User: A phenylalanine sits among serines, glycines and isoleucines at this site on subunit IIB of the PTS galactitol transporter from Bacillota.

Target: MAERPVEILVACGSGIASSSVAAEAVKKICKEAGIPVNVHKGTVQTIQSSAKNMDIVMTTSNFRGHIDKPLIKVFGLISGIGKDKVAKEIVQTCKEVLAKQE

Starting binder: SIYRIYEVFKVIKDIWDSLNRDQKRELLRRLARFVGLDYDRRIVEAIDDADDEDDLVDILNEILWHFRERYADDDDAIDAFERLLDDFEREIAQ

Computed backbone of the complex, before any changes:
């Protein structure tokens, strides 16, 4: 049975270029885990409004506000440090979202 | 330049992977001081209190985010940061 893709926002602080690098890494991680996703790019400035339409929010920035969605810090995908930990957290959180859809 | 920042990240990863926990804490203290976070009690206490690798990695990534934000276009600062890393490596090799 087809599942609704997980809607993911990847937000960066100062520029869309950094969100593109992180967004491609997230797409690759989810594809390898067999998880259907739609990845959207955004900025920290619009994160709270954009998050309303998302299942998961991911940031490469030091975001300190509150969001009523799962929030994952993904700077490790850019730095290369702690990349496996971030990938595991992404996959686990996506699976939890998919489980709630059924 | 942003490309120099990513090369610095690769150097830091190689150093980090070779360090024990106490050495990781010492490196974090020096890096935090370099980026001006030594006055931030939350960061200072987090370094002192971190018990496992995941906590230490989270702190490192926060410091590196600040480094990139503040110094990506400052080649003199990047040079100084590289010298800090070289000095640290020499110190731990003794």
């Amino acid at each position: 049975m087809a599942e609704r893709p997980v809607e993911i926002l990847v937000a960066c602080g100062s520029g869309i270029a950094s969100s593109s690098v992180a967004a491609e890494a997230v797409k690759k991680i989810c594809k390898e885990a067999g998880i259907p996703v739609n990845v959207h790019k955004g900025t920290v400035q619009t994160i709270q409004s954009s998050a309303k339409n998302m299942d998961i929010v991911m940031t490469t920035s030091n975001f300190r506000g509150h969001i009523d969605k799962p929030l994952i810090k993904v700077f490790g995908l850019i730095s290369g440090i702690g990349k496996d930990k971030v990938a595991k957290e992404i996959v686990q959180t996506c699976k939890e979202v998919l489980a709630k859809q059924e | 330049s942003i490309y120099r920042i990513y090369e610095v990240f690769k150097v830091i990863k190689d150093i980090w992977d070779s360090l024990n926990r106490d050495q990781k804490r010492e490196l974090l203290r020096r890096l935090a001081r370099f980026v001006g976070l030594d006055y931030d009690r939350r960061i200072v206490e987090a370094i002192d209190d971190a018990d496992d690798e995941d906590d230490l990695v989270d702190i490192l990534n926060e410091i590196l985010w600040h480094f990139r934000e503040r110094y990506a276009d400052d080649d003199d600062a990047i040079d100084a940061f590289e010298r800090l890393l070289d000095d640290f490596e020499r110190e731990i090799a003794q």

How does the binder meet it?

Advisor: Its first and fourth helices lie against target F75 and the stretch around target I81. All structures and binding effects here are model predictions, not experimental findings. Mutations are always in the binder, and each mutant is compared with the incumbent, the best design so far.

User: Binder I12 in helix 1 grazes target I81, and L60 in helix 4 rests against it. Judge I12P/L60G: does binding drop?

Advisor: Yes, predicted binding drops steeply, and no reliable complex emerges. Proline and glycine both destabilize helices, so either could be responsible.

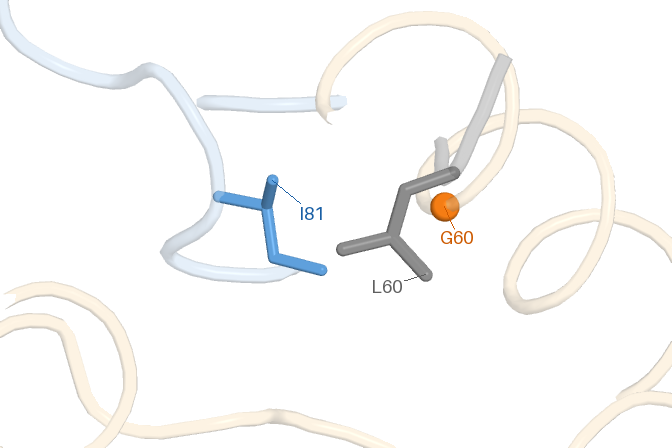
L60G beside target I81, with the old side chain gray, the new one orange and target residues blue. The close-ups each come from a single predicted structure, whose polar contacts are dashed; some don't hold up in repeat predictions, and the text doesn't count them.

User: Binder R42 in helix 3 sits near the like-charged target R64, while W65 in helix 4 covers target S61 and F75. What consequence does R42W/W65T have?

Advisor: Modelled binding becomes weaker. W42 finds no lasting partner, and T65 keeps only target F75, which binder R68 now also touches. Neither mutation can be blamed individually.

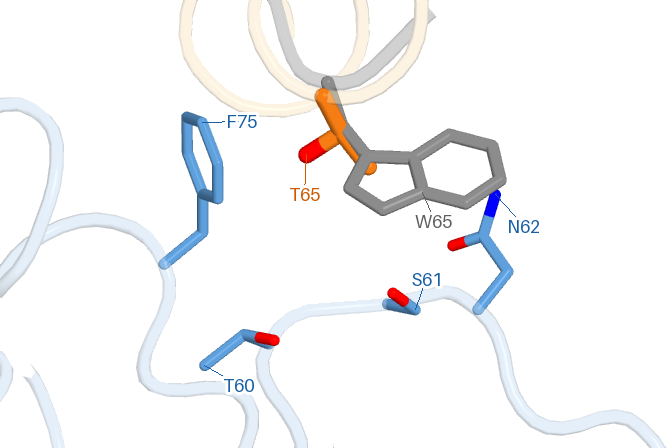
W65T with target T60, S61, N62 and F75.

User: Predict the consequence of W65S, replacing that same ring over target S61 and F75.

Advisor: Probably little change in engagement, so the incumbent stays. S65 still touches target F75 and hydrogen-bonds to the backbone of target T60, which may offset the lost bulk.

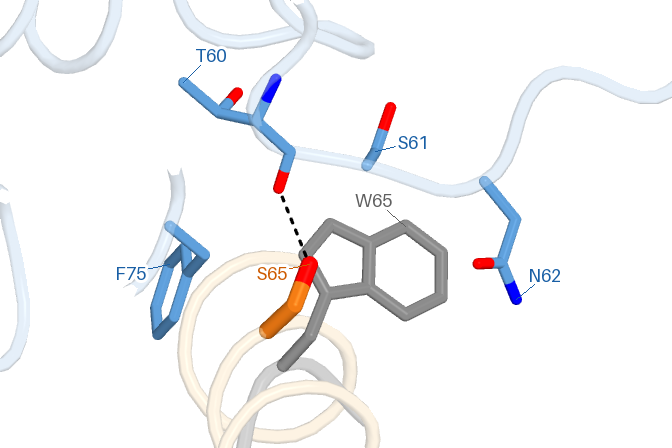
W65S with target T60, S61, N62 and F75.

User: In helix 1, binder Y6 brushes target I78, and F9 lies against target F75 and S79. Will the target be bound less tightly after Y6M/F9I?

Advisor: Yes, less tightly, by prediction. M6 still only brushes target I78, while I9 keeps S79 but loses F75. The lost aromatic contact is a plausible cause, though two residues change together.

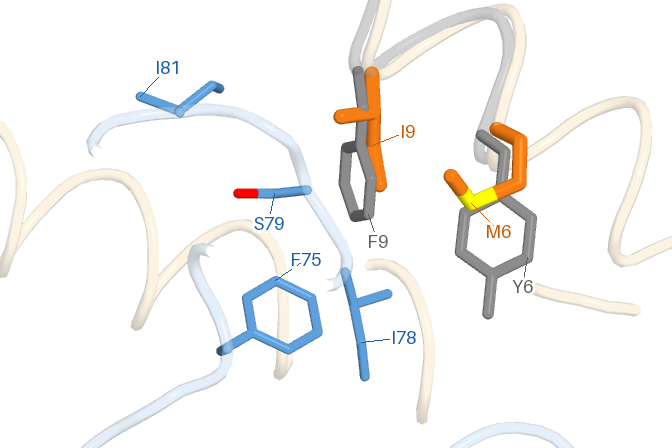
Y6M/F9I with target F75, I78, S79 and I81.

User: Judge L60W, at the leucine resting on target I81: does binding drop?

Advisor: Yes, the predicted drop is large, with no dependable placement of the binder. Tryptophan may be too big for the space leucine fills.

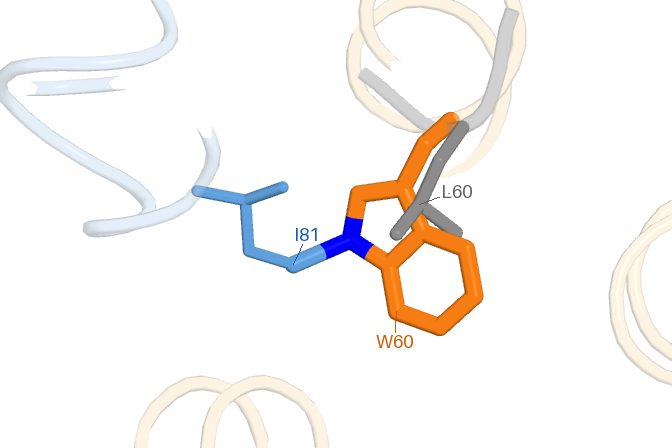
L60W beside target I81.

User: Binder V57, in helix 4, also leans on target I81. What consequence does V57A have?

Advisor: Essentially none in the model, and it is not adopted. A57 scarcely reaches target I81, suggesting that the valine's contact contributes little.

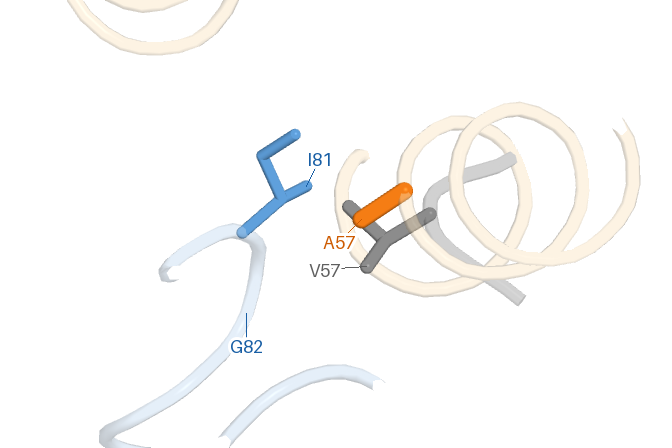
V57A with target I81 and G82.

User: Predict the consequence of F9L, at the ring touching target F75 and S79.

Advisor: Probably weaker engagement. L9 keeps target S79 but loses F75, as isoleucine did. Being hydrophobic is apparently not enough here.

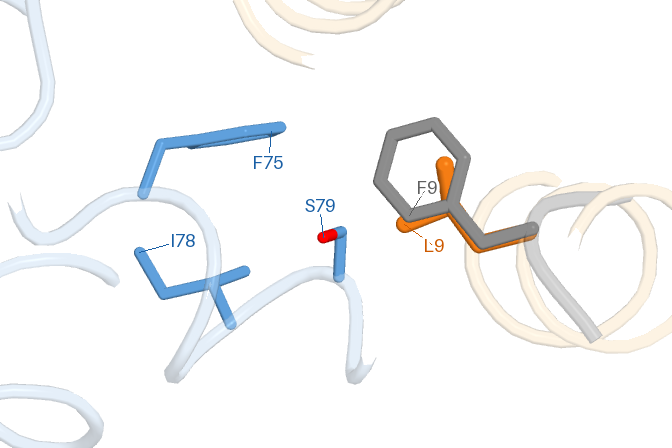
F9L with target F75, I78 and S79.

User: Binder R68, in helix 4, hydrogen-bonds to target S18. Will the target be bound less tightly after R68N?

Advisor: No, it is predicted to be held far more tightly, and this mutant becomes the incumbent. N68 keeps the S18 bond and adds contact with target F75. Elsewhere, binder F9 reaches target I78, binder E62 meets target N62, and binder W65 meets target T60. The shorter, neutral side chain may let the helices settle closer.

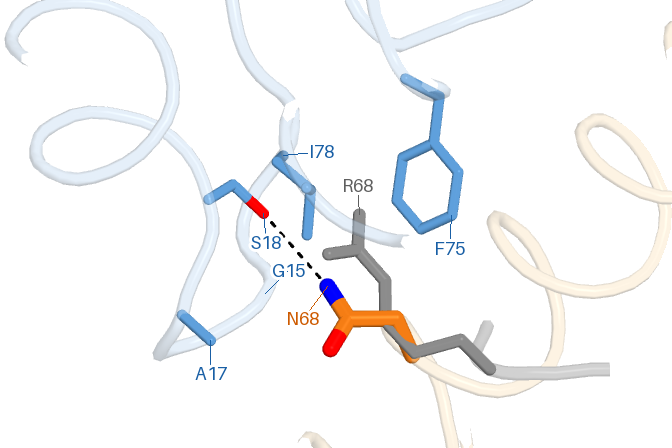
R68N with target G15, A17, S18, F75 and I78.

User: In helix 4, binder N61 touches target F75 and hydrogen-bonds to S79 and the I81 backbone. Binder E69 lies against target G13 and S14, hydrogen-bonding to S14 and the G15 backbone. Judge N61K/E69I: does binding drop?

Advisor: Yes, computed binding drops sharply, leaving no trustworthy arrangement. Both mutations replace hydrogen-bonding groups, and either loss could matter.

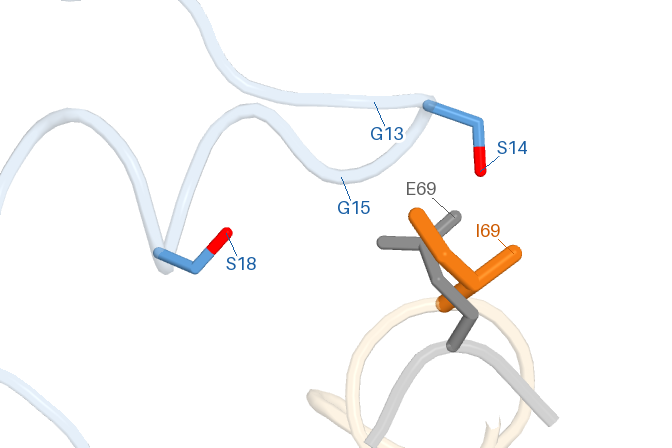
E69I with target G13, S14, G15 and S18.

User: Binder F9 now spans target F75, I78 and S79. What consequence does F9M have?

Advisor: Predicted binding becomes weaker. M9 retains target F75 and S79 but misses I78, and binder W65 loses target T60. A flexible chain probably fills this patch less well than a flat ring.

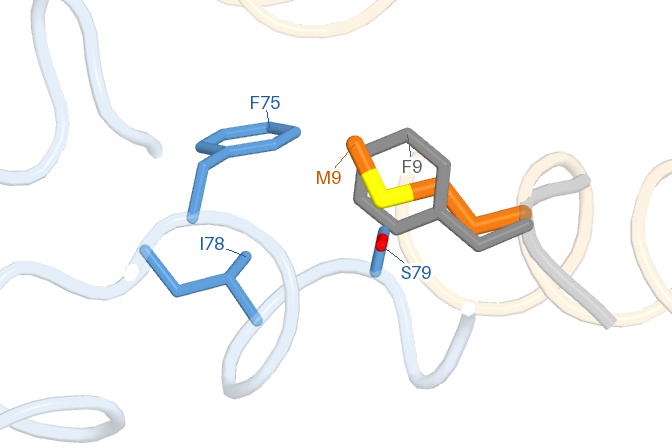
F9M with target F75, I78 and S79.

User: Predict the consequence of N61F, at the asparagine touching target F75 and bonded to S79 and the I81 backbone.

Advisor: Probably much weaker engagement, with no convincing complex. Phenylalanine cannot make those hydrogen bonds and may crowd the loop. Together with the lysine mutant, this suggests a need for a compact, neutral polar group.

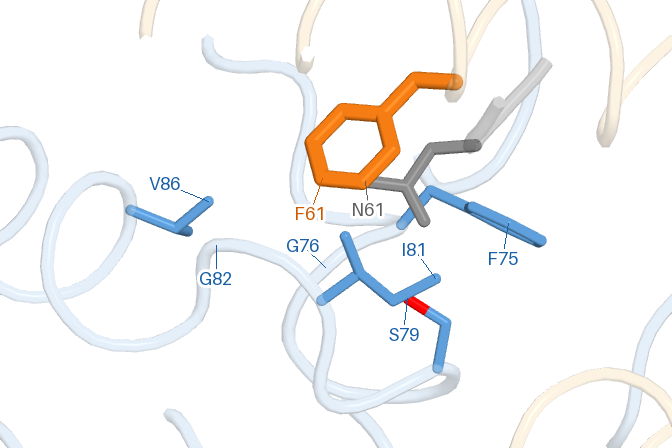
N61F with target F75, G76, S79, I81 and G82.

User: Binder R42 remains near target R64, and D58 in helix 4 has no stable partner in this incumbent. Will the target be bound less tightly after R42H/D58E?

Advisor: No, about equally tightly in the model, so the incumbent stands. H42 makes no lasting contact, and E58 forms a salt bridge with target K73. Exposed charge pairs often contribute little because water competes for them.

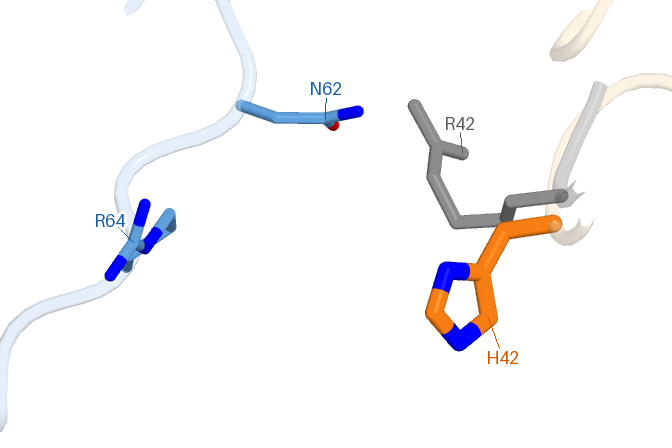
R42H with target N62 and R64.

User: Binder I12 grazes target I81, and W65 covers target T60, S61 and F75. Judge I12L/W65S: does binding drop?

Advisor: No, predicted binding climbs, making this the incumbent. L12 settles against target I81, while S65 bonds to the target T60 backbone and touches F75. Binder D58 regains a salt bridge with target K85. Binder E69 bonds to target S61 but loses G13 and the S14 backbone, and binder E62 loses a bond to target N62. W65S was neutral earlier, which hints at leucine's fit, but the background differed and I12L is not tested alone.

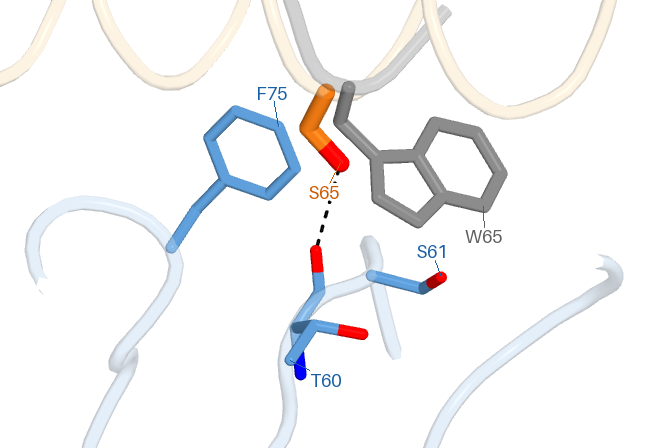
W65S with target T60, S61 and F75.

User: Binder K13, in helix 1, lies along target G80 and I81, and V57 touches I81 too. What consequence does K13R/V57M have?

Advisor: Modelled binding becomes weaker. R13 keeps the same partners, M57 adds target G82, and binder Y6 gains target A17. These contacts do not explain the decline.

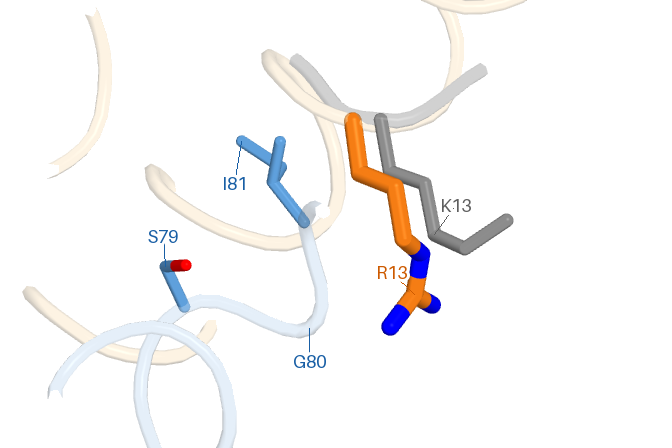
K13R with target S79, G80 and I81.

User: Binder R42 neighbors target R64, and E62 in helix 4 just brushes target N62. Predict the consequence of R42E/E62D.

Advisor: Probably no real change in engagement, and the incumbent stays. D62 forms a salt bridge with target K73, but E42 finds no steady partner despite its reversed charge.

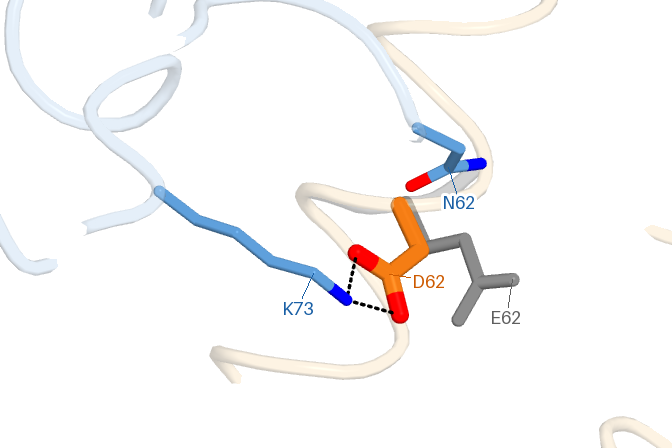
E62D with target N62 and K73.

User: Will the target be bound less tightly after E62D alone, at that light contact with target N62?

Advisor: No, the prediction is about level, so it is not kept either. D62 pairs with target K73 and meets N62, including through a backbone hydrogen bond. Comparing the two mutants suggests that the charge at binder position 42 matters little.

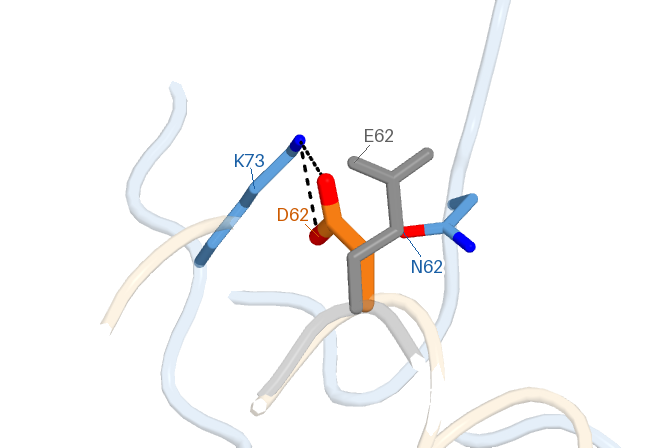
E62D with target N62 and K73.

User: Binder F9 spans target F75, I78 and S79, and L64 in helix 4 also presses on F75. Judge F9V/L64N: does binding drop?

Advisor: Yes, computed binding falls a long way. V9 loses target I78, though both new residues touch F75. Binder N61 loses F75 and both hydrogen bonds, and new contacts elsewhere, such as binder W16 with target I81, do not compensate. The hydrophobic cluster may be what positions N61, but the two mutations' shares are unknown.

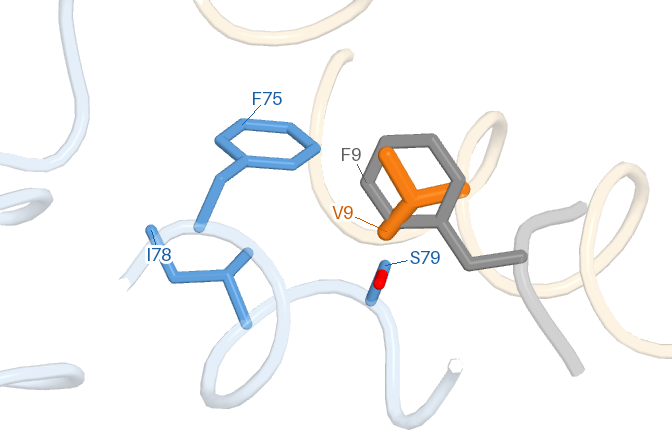
F9V with target F75, I78 and S79.

User: Binder Y6 now rests on target I78. What consequence does Y6L have?

Advisor: Virtually none is predicted, and tyrosine stays. L6 keeps the I78 contact, so a ring seems unnecessary here.

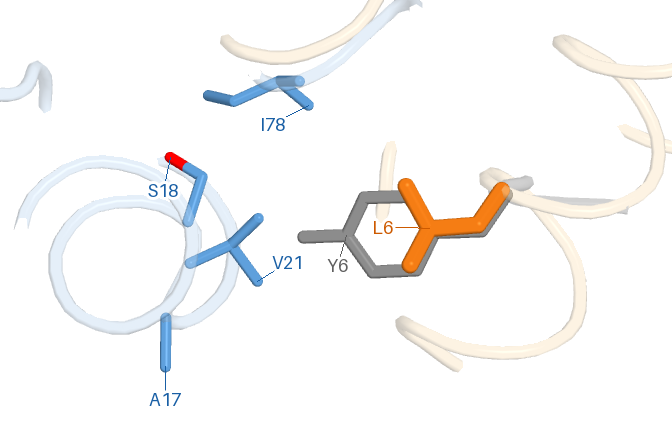
Y6L with target A17, S18, V21 and I78.

User: Binder F9 covers target F75, I78 and S79, and L12 meets target I81. Predict the consequence of F9Y/L12F.

Advisor: Probably unchanged engagement, so the incumbent remains. Both new rings keep those partners, while binder W16 reaches target I81 and binder E62 pairs with target R64. Tyrosine likely preserves the flat surface that the nonaromatic replacements lack.

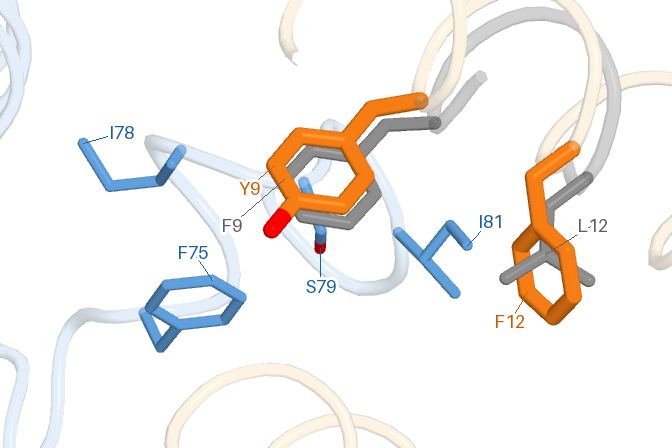
F9Y/L12F with target F75, I78, S79 and I81.

User: Which design is best overall?

Advisor: The one carrying I12L/W65S/R68N, which has a confidently modelled interface and is predicted to bind far better than the start.

Final binder: SIYRIYEVFKVLKDIWDSLNRDQKRELLRRLARFVGLDYDRRIVEAIDDADDEDDLVDILNEILSHFNERYADDDDAIDAFERLLDDFEREIAQ

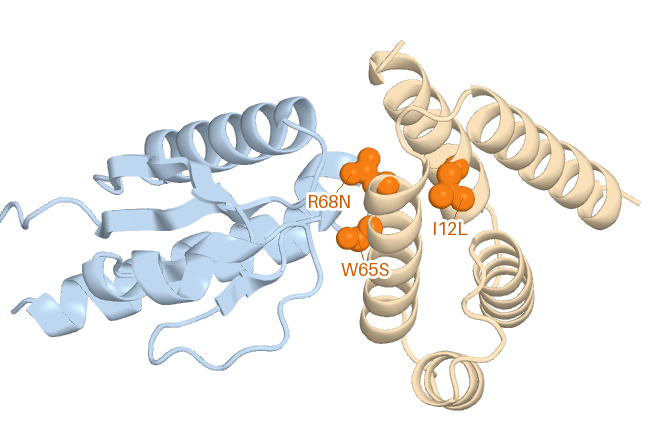
The final complex, with the target pale blue, the binder pale orange and side chains that differ from the start as orange spheres.

User: What does this target want from a binder?

Advisor: The predictions favor a snug hydrophobic fit around target F75 and I81, with compact polar residues alongside. On the binder, that means an aromatic ring at 9, leucines at 60 and probably 64, and leucine or perhaps phenylalanine at 12. N61 supplies hydrogen bonds to target S79 and the I81 backbone. Asparagine at 68 gives the clearest single gain, and it still touches target F75 in the final model, though its S18 bond is no longer seen. Serine suffices at 65.

Binder positions 6, 42, 58 and 62 tolerate some change, as does shrinking 57, but extra salt bridges bring no evident benefit. The predictions argue against nonaromatic residues at 9, large rings at 60 or 61, and helix breakers in the contacting helices.